The target is a sigma-70 family RNA polymerase sigma factor from Paenibacillus larvae, or possibly one domain of it. Sigma factors direct bacterial RNA polymerase to promoters.

Target sequence: MSIGYNPHLGYEDQIIPAYEKMVHSVARKYRSCIGAGLDYDDLVSVGMIGLIQAFRNYDPDRLNRKVSSFSTYAFNMIKWSIQRFFGG

The starting design is a 74-residue minibinder: GNLSKKEIEAIRDDIGFFIRQPFFPEFVQSLEDVEEIADIFAELLSRELGIKDVEEVRRLIKSLLLEGFKKANQ

A model of the two together, with the target as the first chain:
């Protein structure tokens, strides 16, 4: 198993940092939903998990939905990860 | 600007898909949101497509997002 590699995107440690601003953009929209015991950094951490899952799962040849790029796919995965975290 | 027809089409396809997502009216509720999303996607799409003129990509993305934003608020 290669270390953090996706044949459609490249190496995880080169790709993931480029998406940090997107994680923050999504996390900020859920900031008002934070209750006691959670903070903004928790939302960012959960969003980063969603981004990493998006990186590992991205396969434009096998996705049932047509996606134009990783950017929109990642946005959805980050959003869903944060929603599940606090909505559960 | 300096974008090729293929580059413009790729950007339009990706941003069009983003605009059609059910979350779009939730996440793009102001002109400030449009600017933020345009900045983010301009950097990412310029890198993906190998485009050096990031500002030209941003202008195209901003115009597309503005059209989506206006339709969502009709």
């Amino acid at each position: 198993m290669s270390i953090g590699y996706n044949p459609h995107l490249g190496y995880e440690d080169q790709i993931i940092p480029a998406y940090e601003k997107m994680v923050h953009s999504v996390a900020r929209k859920y900031r008002s939903c934070i209750g006691a015991g959670l903070d903004y950094d928790d939302l960012v951490s959960v969003g980063m998990i969603g981004l990493i899952q998006a990186f590992r799962n991205y396969d434009p040849d096998r996705l049932n939905r047509k996606v134009s790029s990783f950017s929109t796919y990642a946005f959805n995965m980050i959003k869903w990860s944060i929603q599940r975290f606090f909505g559960g | 600007g300096n974008l090729s027809k293929k580059e413009i089409e790729a950007i339009r396809d990706d941003i069009g898909f983003f605009i059609r997502q059910p979350f779009f009216p939730e996440f793009v509720q102001s002109l400030e949101d449009v600017e933020e999303i345009a900045d983010i996607f301009a950097e990412l799409l310029s890198r993906e497509l190998g485009i050096k003129d990031v500002e030209e990509v941003r202008r195209l993305i901003k115009s597309l997002l503005l059209e989506g934003f206006k339709k969502a608020n009709q």

The site spans a helical stretch of the target from Q14 to Y30, a loop from V67 to S69, and a helical stretch from F70 to K79. The binder faces it with helix 1, helix 2 and the loop between them. All structures and effects described here come from computation, with no experimental measurement. Every mutation is in the binder, and each mutant is compared with the baseline, the best design up to that point.

What do F18E, E43D and E48G do together? F18 in helix 1 rests against target F75. In helix 2, E48 lies against target S69, while E43 has no steady partner.

Result: Predicted affinity decreases. E18 gains a hydrogen bond to target N76 and a salt bridge to K79, but G48 contacts nothing, and binder F23 loses target F75 and N76. The new polar contacts apparently cannot repay those losses.

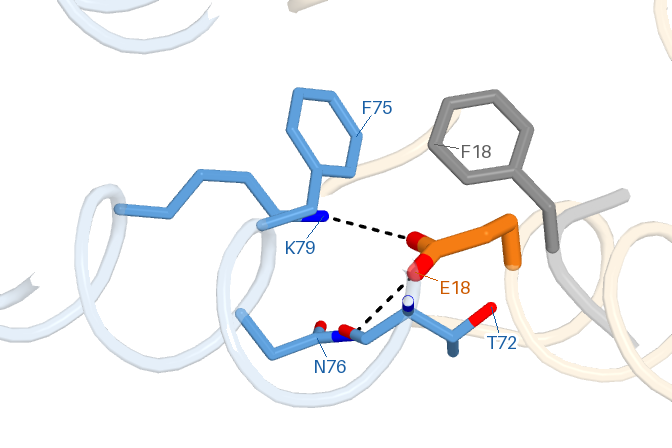
F18E beside target T72, F75, N76 and K79, with the old side chain in gray, the new one in orange and target residues in blue. In every panel, a dashed line is a polar contact in that particular model; the text goes by what most predictions agree on, which may be fewer bonds.

How about I15M with I37W? I15 in helix 1 makes no lasting target contact, and I37 in helix 2 only grazes target S25 and F75.

Result: The mutant ranks higher and becomes the baseline. W37 fits against target M22, S25, V26 and F75, and binder E48 gains hydrogen bonds to target Y19 and the S71 backbone. M15 still makes no contact, so the likelier cause is the large indole filling a mostly hydrophobic space.

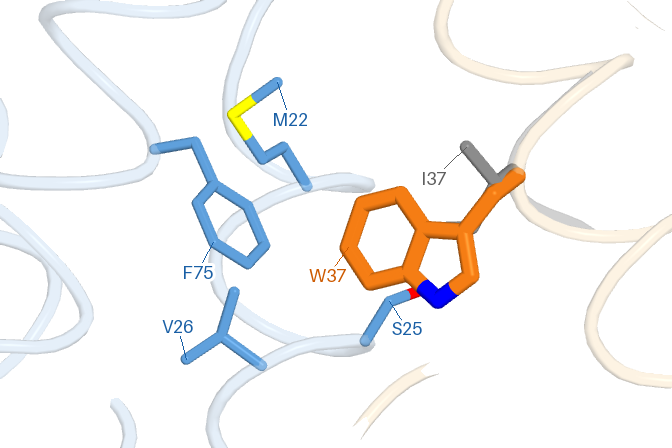
I37W among target M22, S25, V26 and F75.

What happens with F23W and F41D? F23, in the loop, sits against target F75, N76 and K79, and F41 in helix 2 against target M22 and S71.

Result: The modelled interaction gets much weaker. W23 keeps target F75 and K79 but loses N76, and D41 hardly reaches M22. Putting a charge beside that methionine is probably costly, though the tryptophan may share the blame.

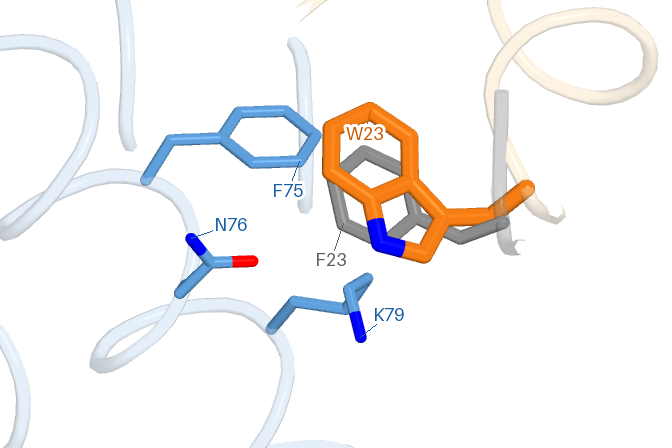
F23W near target F75, N76 and K79.

What about I40E and R47Y, both in helix 2? I40 lies along target K21 and M22, and R47 just brushes target A18.

Result: Predicted affinity decreases sharply. E40 adds hydrogen bonds to target S25 and the M22 backbone, and Y47 meets target I15. However, binder E36 loses its bond to target S25, W37 loses M22 and L44 loses A18. The pair seems to unsettle its neighbours along the helix.

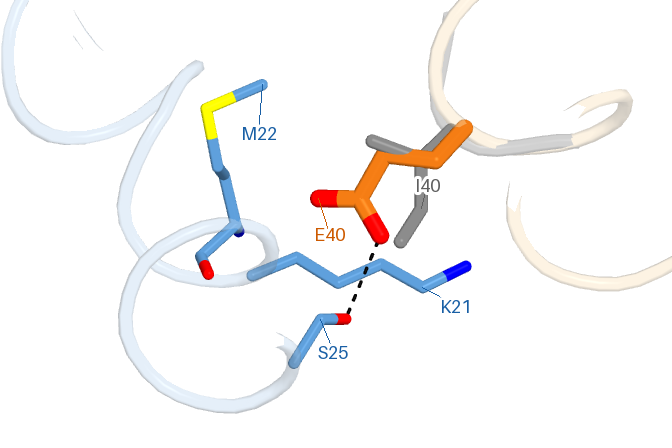
I40E with target K21, M22 and S25.

How do the leucines of D13L, F18L and F27L fare? D13 in helix 1 skims target S68, and F18 contacts target F75. F27, in the loop, nestles among target V26, K29, Y30, F75 and K79.

Result: This mutant ranks lower. L13 has no partner, L18 still reaches target F75, and L27 keeps only K29 and F75. Leucine is hydrophobic, but probably too small to cover what the ring at 27 did.

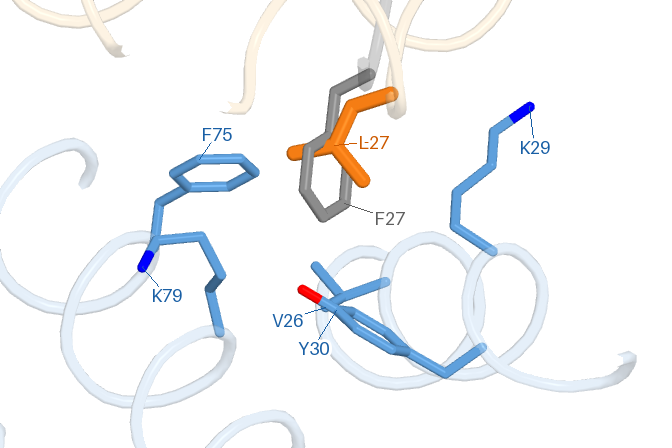
F27L beside target V26, K29, Y30, F75 and K79.

What does W37K do alone? The tryptophan covers target M22, S25, V26 and F75.

Result: There is a large decrease in predicted affinity. K37 hydrogen bonds to target S25 and still touches F75, but gives up M22 and V26. This single mutation shows that the position matters, most likely because a thin, charged chain cannot replace a broad nonpolar surface.

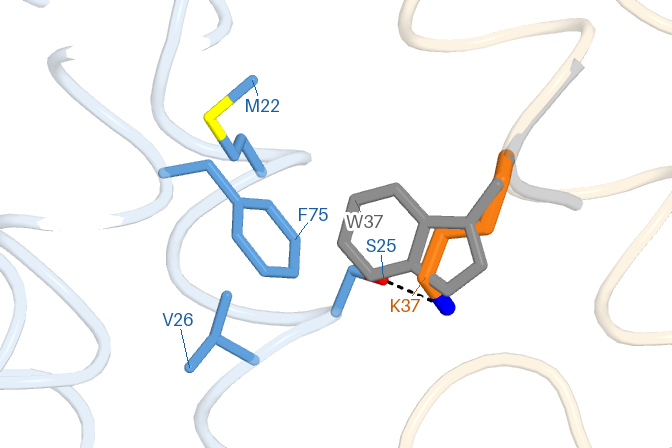
W37K among target M22, S25, V26 and F75.

And F27D alone? Besides target V26, Y30 and F75, the ring contacts the lysines K29 and K79.

Result: The modelled interaction gets weaker. D27 forms a salt bridge with target K79 and stays against F75, but loses V26, K29 and Y30. Binder F23 and W37 also shed contacts. The ring's coverage, including the lysines' hydrocarbon stems, appears to be worth more than a charge pair.

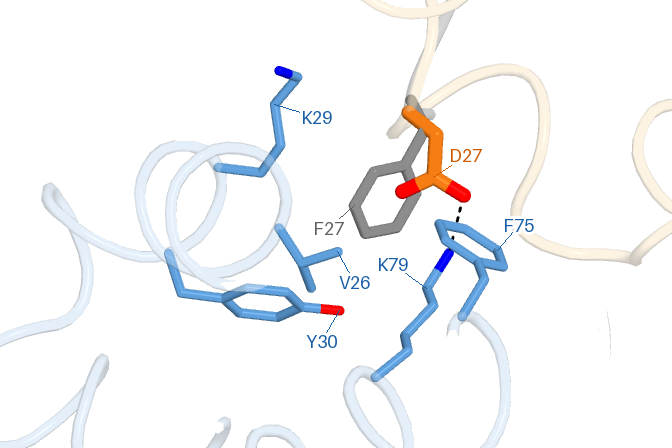
F27D with target V26, K29, Y30, F75 and K79.

What follows from D13S, F27W and E36D? D13 is at the fringe near target S68, and F27 occupies the patch around target V26 and Y30. E36 in helix 2 hydrogen bonds to target S25 and forms a salt bridge with R28.

Result: The mutant ranks far lower. S13 only grazes target V67, and W27 retains the phenylalanine's partners, but D36 loses both of its own. Aspartate's shorter reach is a plausible cause. The bulkier W27 could also contribute, since binder W37 loses target V26.

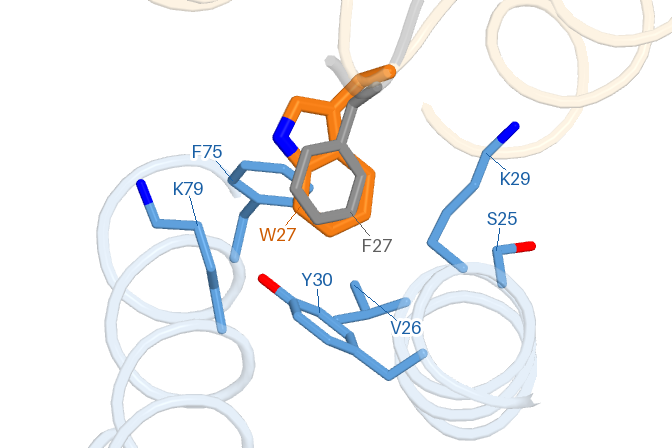
F27W near target S25, V26, K29, Y30, F75 and K79.

What if F27K, W37F and R47E are combined? F27 and W37 share target V26 and F75, while R47 lightly touches target A18.

Result: Predicted affinity decreases greatly, and the model cannot place the binder with confidence, so there are no new contacts to interpret. A lysine facing target K29 and K79 might be repelled, but that is conjecture.

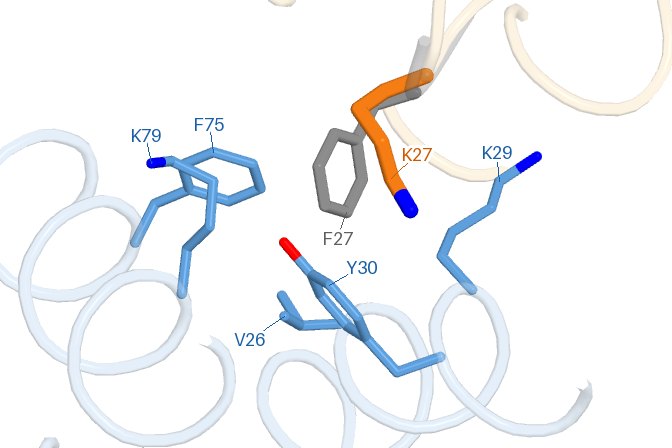
F27K, with the mutant laid onto the baseline's pose, beside target V26, K29, Y30, F75 and K79.

How do D14E, F17N and E36S compare? In helix 1, D14 hydrogen bonds to target S68, S69 and T72, and F17 leans on target K66, V67 and T72. E36 engages target S25 and R28.

Result: The modelled interaction is far weaker. E14 holds only target S69, N17 keeps only T72, and S36 scarcely reaches S25. Each position gives something up, so the cost may be shared, though once again a shortened residue 36 accompanies a large drop.

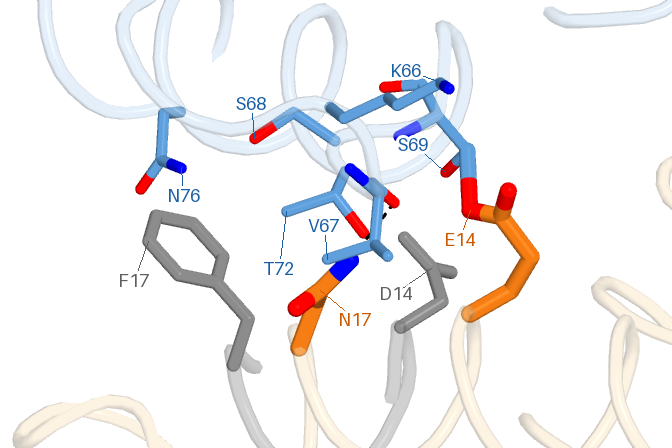
D14E and F17N near target K66, V67, S68, S69, T72 and N76.

What is the effect of F23I with L45F? F23 contacts target F75, N76 and K79, while L45 in helix 2 sits at the edge of target S69 and S71.

Result: Predicted affinity decreases. I23 retains only a faint contact with target K79, and F45 gets no more purchase than leucine did. The branched isoleucine probably lacks the reach of a ring.

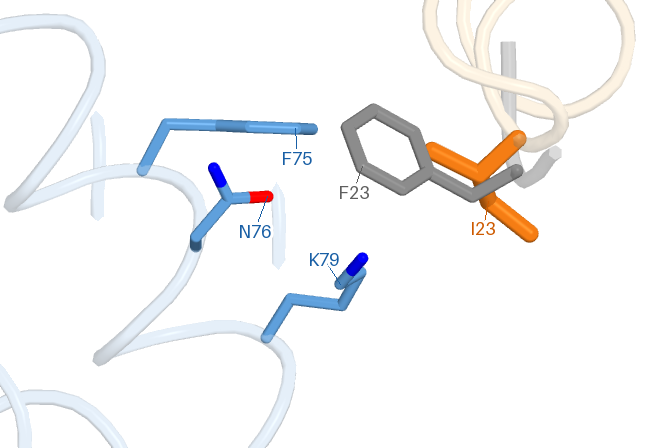
F23I beside target F75, N76 and K79.

What comes of D14Y and F18Y? D14 bonds to target S68, S69 and T72, and F18 rests on target F75.

Result: This pair ranks much lower. Y18 keeps target F75, while Y14 lies against S69 without any of aspartate's hydrogen bonds. A bulky ring may fit poorly beside this loop, although the added hydroxyl at 18 cannot be ruled out.

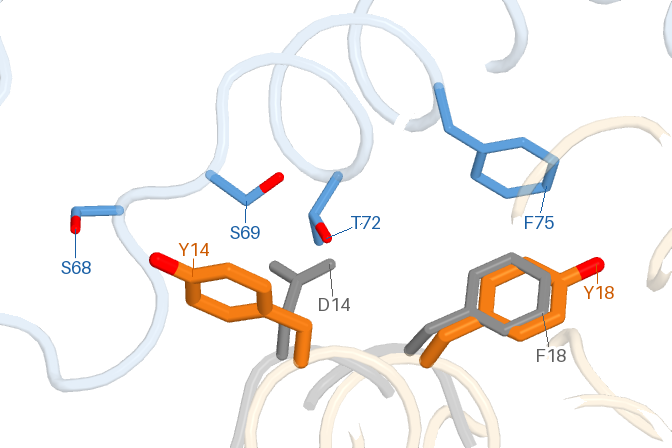
D14Y and F18Y with target S68, S69, T72 and F75.

What about D14A with F17Y? D14 supplies those same hydrogen bonds, and F17 contacts target K66, V67 and T72.

Result: Predicted affinity is about unchanged, and the baseline stays. A14 only skims target S69 and T72, while Y17 keeps K66 and V67. Either the bonds from D14 are dispensable or other changes offset their loss. The earlier drops with mutations at 14 may therefore owe more to size or to accompanying mutations.

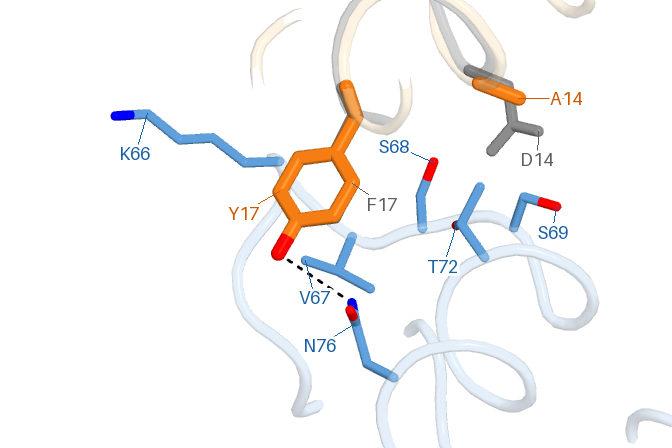
F17Y and D14A near target K66, V67, S68, S69, T72 and N76.

How does the binder respond to F27N and E48D? F27 spans the patch from target V26 to K79. E48 hydrogen bonds to target Y19, S71 and the backbone of F70 and S71.

Result: The modelled interaction gets weaker. D48 preserves the bonds to target Y19 and S71 but loses F70, and N27 contacts only K29. Binder F23 picks up target V26 and K29, which apparently does not make up for the missing ring and shorter acid.

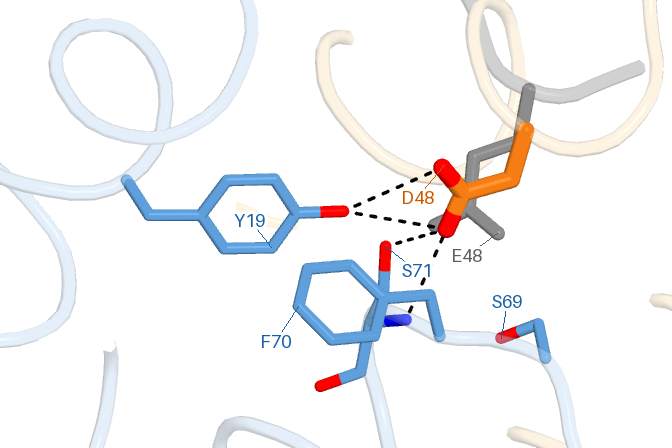
E48D beside target Y19, S69, F70 and S71.

What does F23Y do by itself? The phenylalanine lies against target F75, N76 and K79.

Result: Predicted affinity increases, and this mutant is the new baseline. Y23 stays against target F75 and K79 and adds a hydrogen bond to N76. Tyrosine likely suits this mixed surface because it offers a polar group without sacrificing the ring.

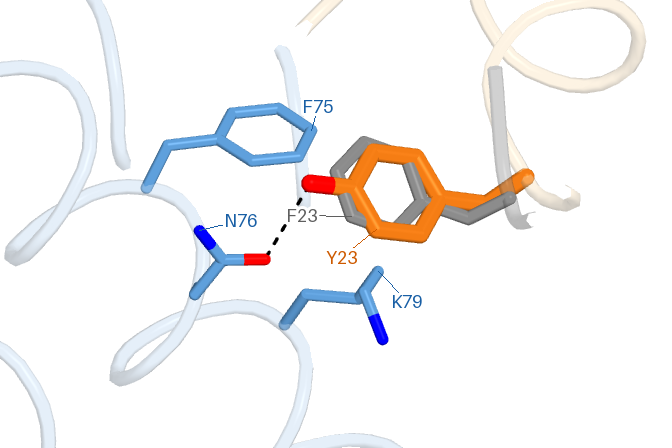
F23Y with target F75, N76 and K79.

What happens with F17Y, I19T and K70R? In the current baseline, F17 makes only a glancing contact with target N76. Binder I19 in helix 1 and K70 in helix 3 have no steady target partners.

Result: The mutant ranks higher, and all three mutations carry forward. Y17 settles against target V67 and T72 and hydrogen bonds to N76, while T19 and R70 remain out of contact. The tyrosine is the likeliest contributor, though it is not tested alone and gave no net gain alongside D14A.

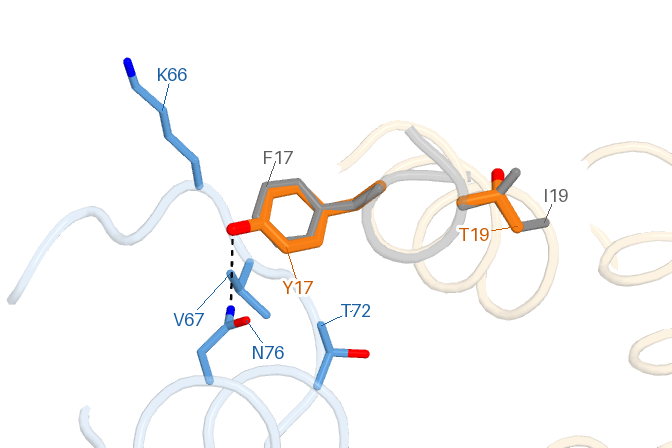
F17Y and I19T, shown with target K66, V67, T72 and N76.

What does A10S change? A10 in helix 1 makes no persistent contact with the target.

Result: The modelled interaction stays about the same, and the mutation is not kept. S10 has no partner either, as might be expected for a small swap away from the interface.

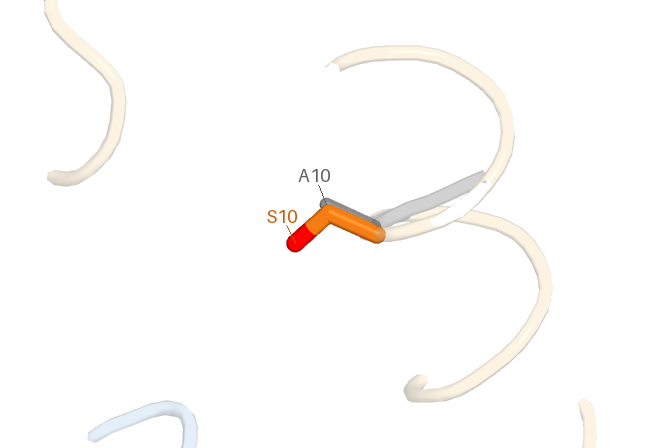
A10S, with no target residue close enough to draw.

How do Y17Q, Y23T and F27D fare together? Both tyrosines hydrogen bond to target N76, with Y17 against V67 and T72 and Y23 against F75 and K79. F27 covers target V26, K29, Y30, F75 and K79.

Result: Predicted affinity decreases. Q17 hydrogen bonds to target S68, T23 hydrogen bonds to K79, and D27 forms a salt bridge with K79. These polar links seem not to compensate for the lost aromatic packing and bonds to N76.

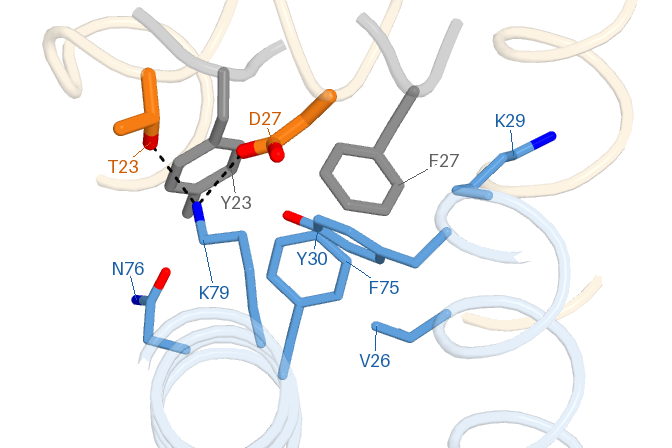
F27D and Y23T near target V26, K29, Y30, F75, N76 and K79.

The best design overall carries I15M, F17Y, I19T, F23Y, I37W and K70R. It ranks far higher than the start, and its interface is predicted with confidence.

Final sequence: GNLSKKEIEAIRDDMGYFTRQPYFPEFVQSLEDVEEWADIFAELLSRELGIKDVEEVRRLIKSLLLEGFRKANQ

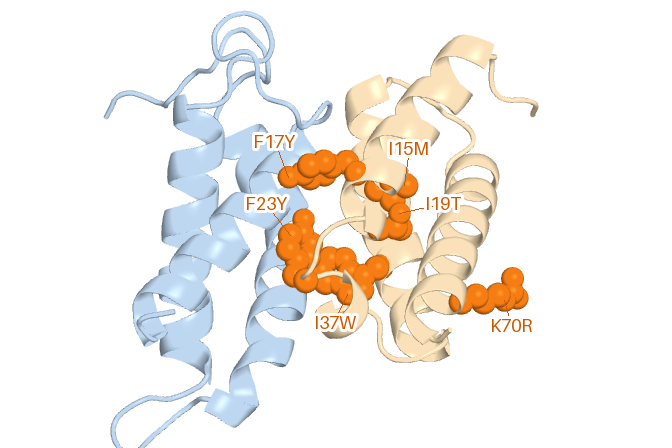
The whole final complex, with the target in pale blue, the binder in pale orange and side chains that differ from the start as orange spheres.

For this target, the predictions favor aromatic coverage of the surface around its M22, V26 and F75. That means tryptophan at binder position 37 and phenylalanine at 27, supported by the nonpolar F18, I40, F41 and L44. They also favor tyrosine at 23, and probably at 17, where a ring can lie against the target while hydrogen bonding to its N76.

Around that core, the preferred designs keep long acidic side chains: binder E36 for target S25 and R28, and binder E48 for target Y19, F70 and S71. Binder D14 bonds to the target's serine-containing loop, though it may be replaceable. The evidence for these polar positions comes only from combined mutations.

The main things to avoid are trading the core rings for smaller or charged side chains, shortening the glutamates, and probably placing acids at 40 or 41 or bulk at 14. In these models, a new hydrogen bond or salt bridge tends to help when the existing packing survives.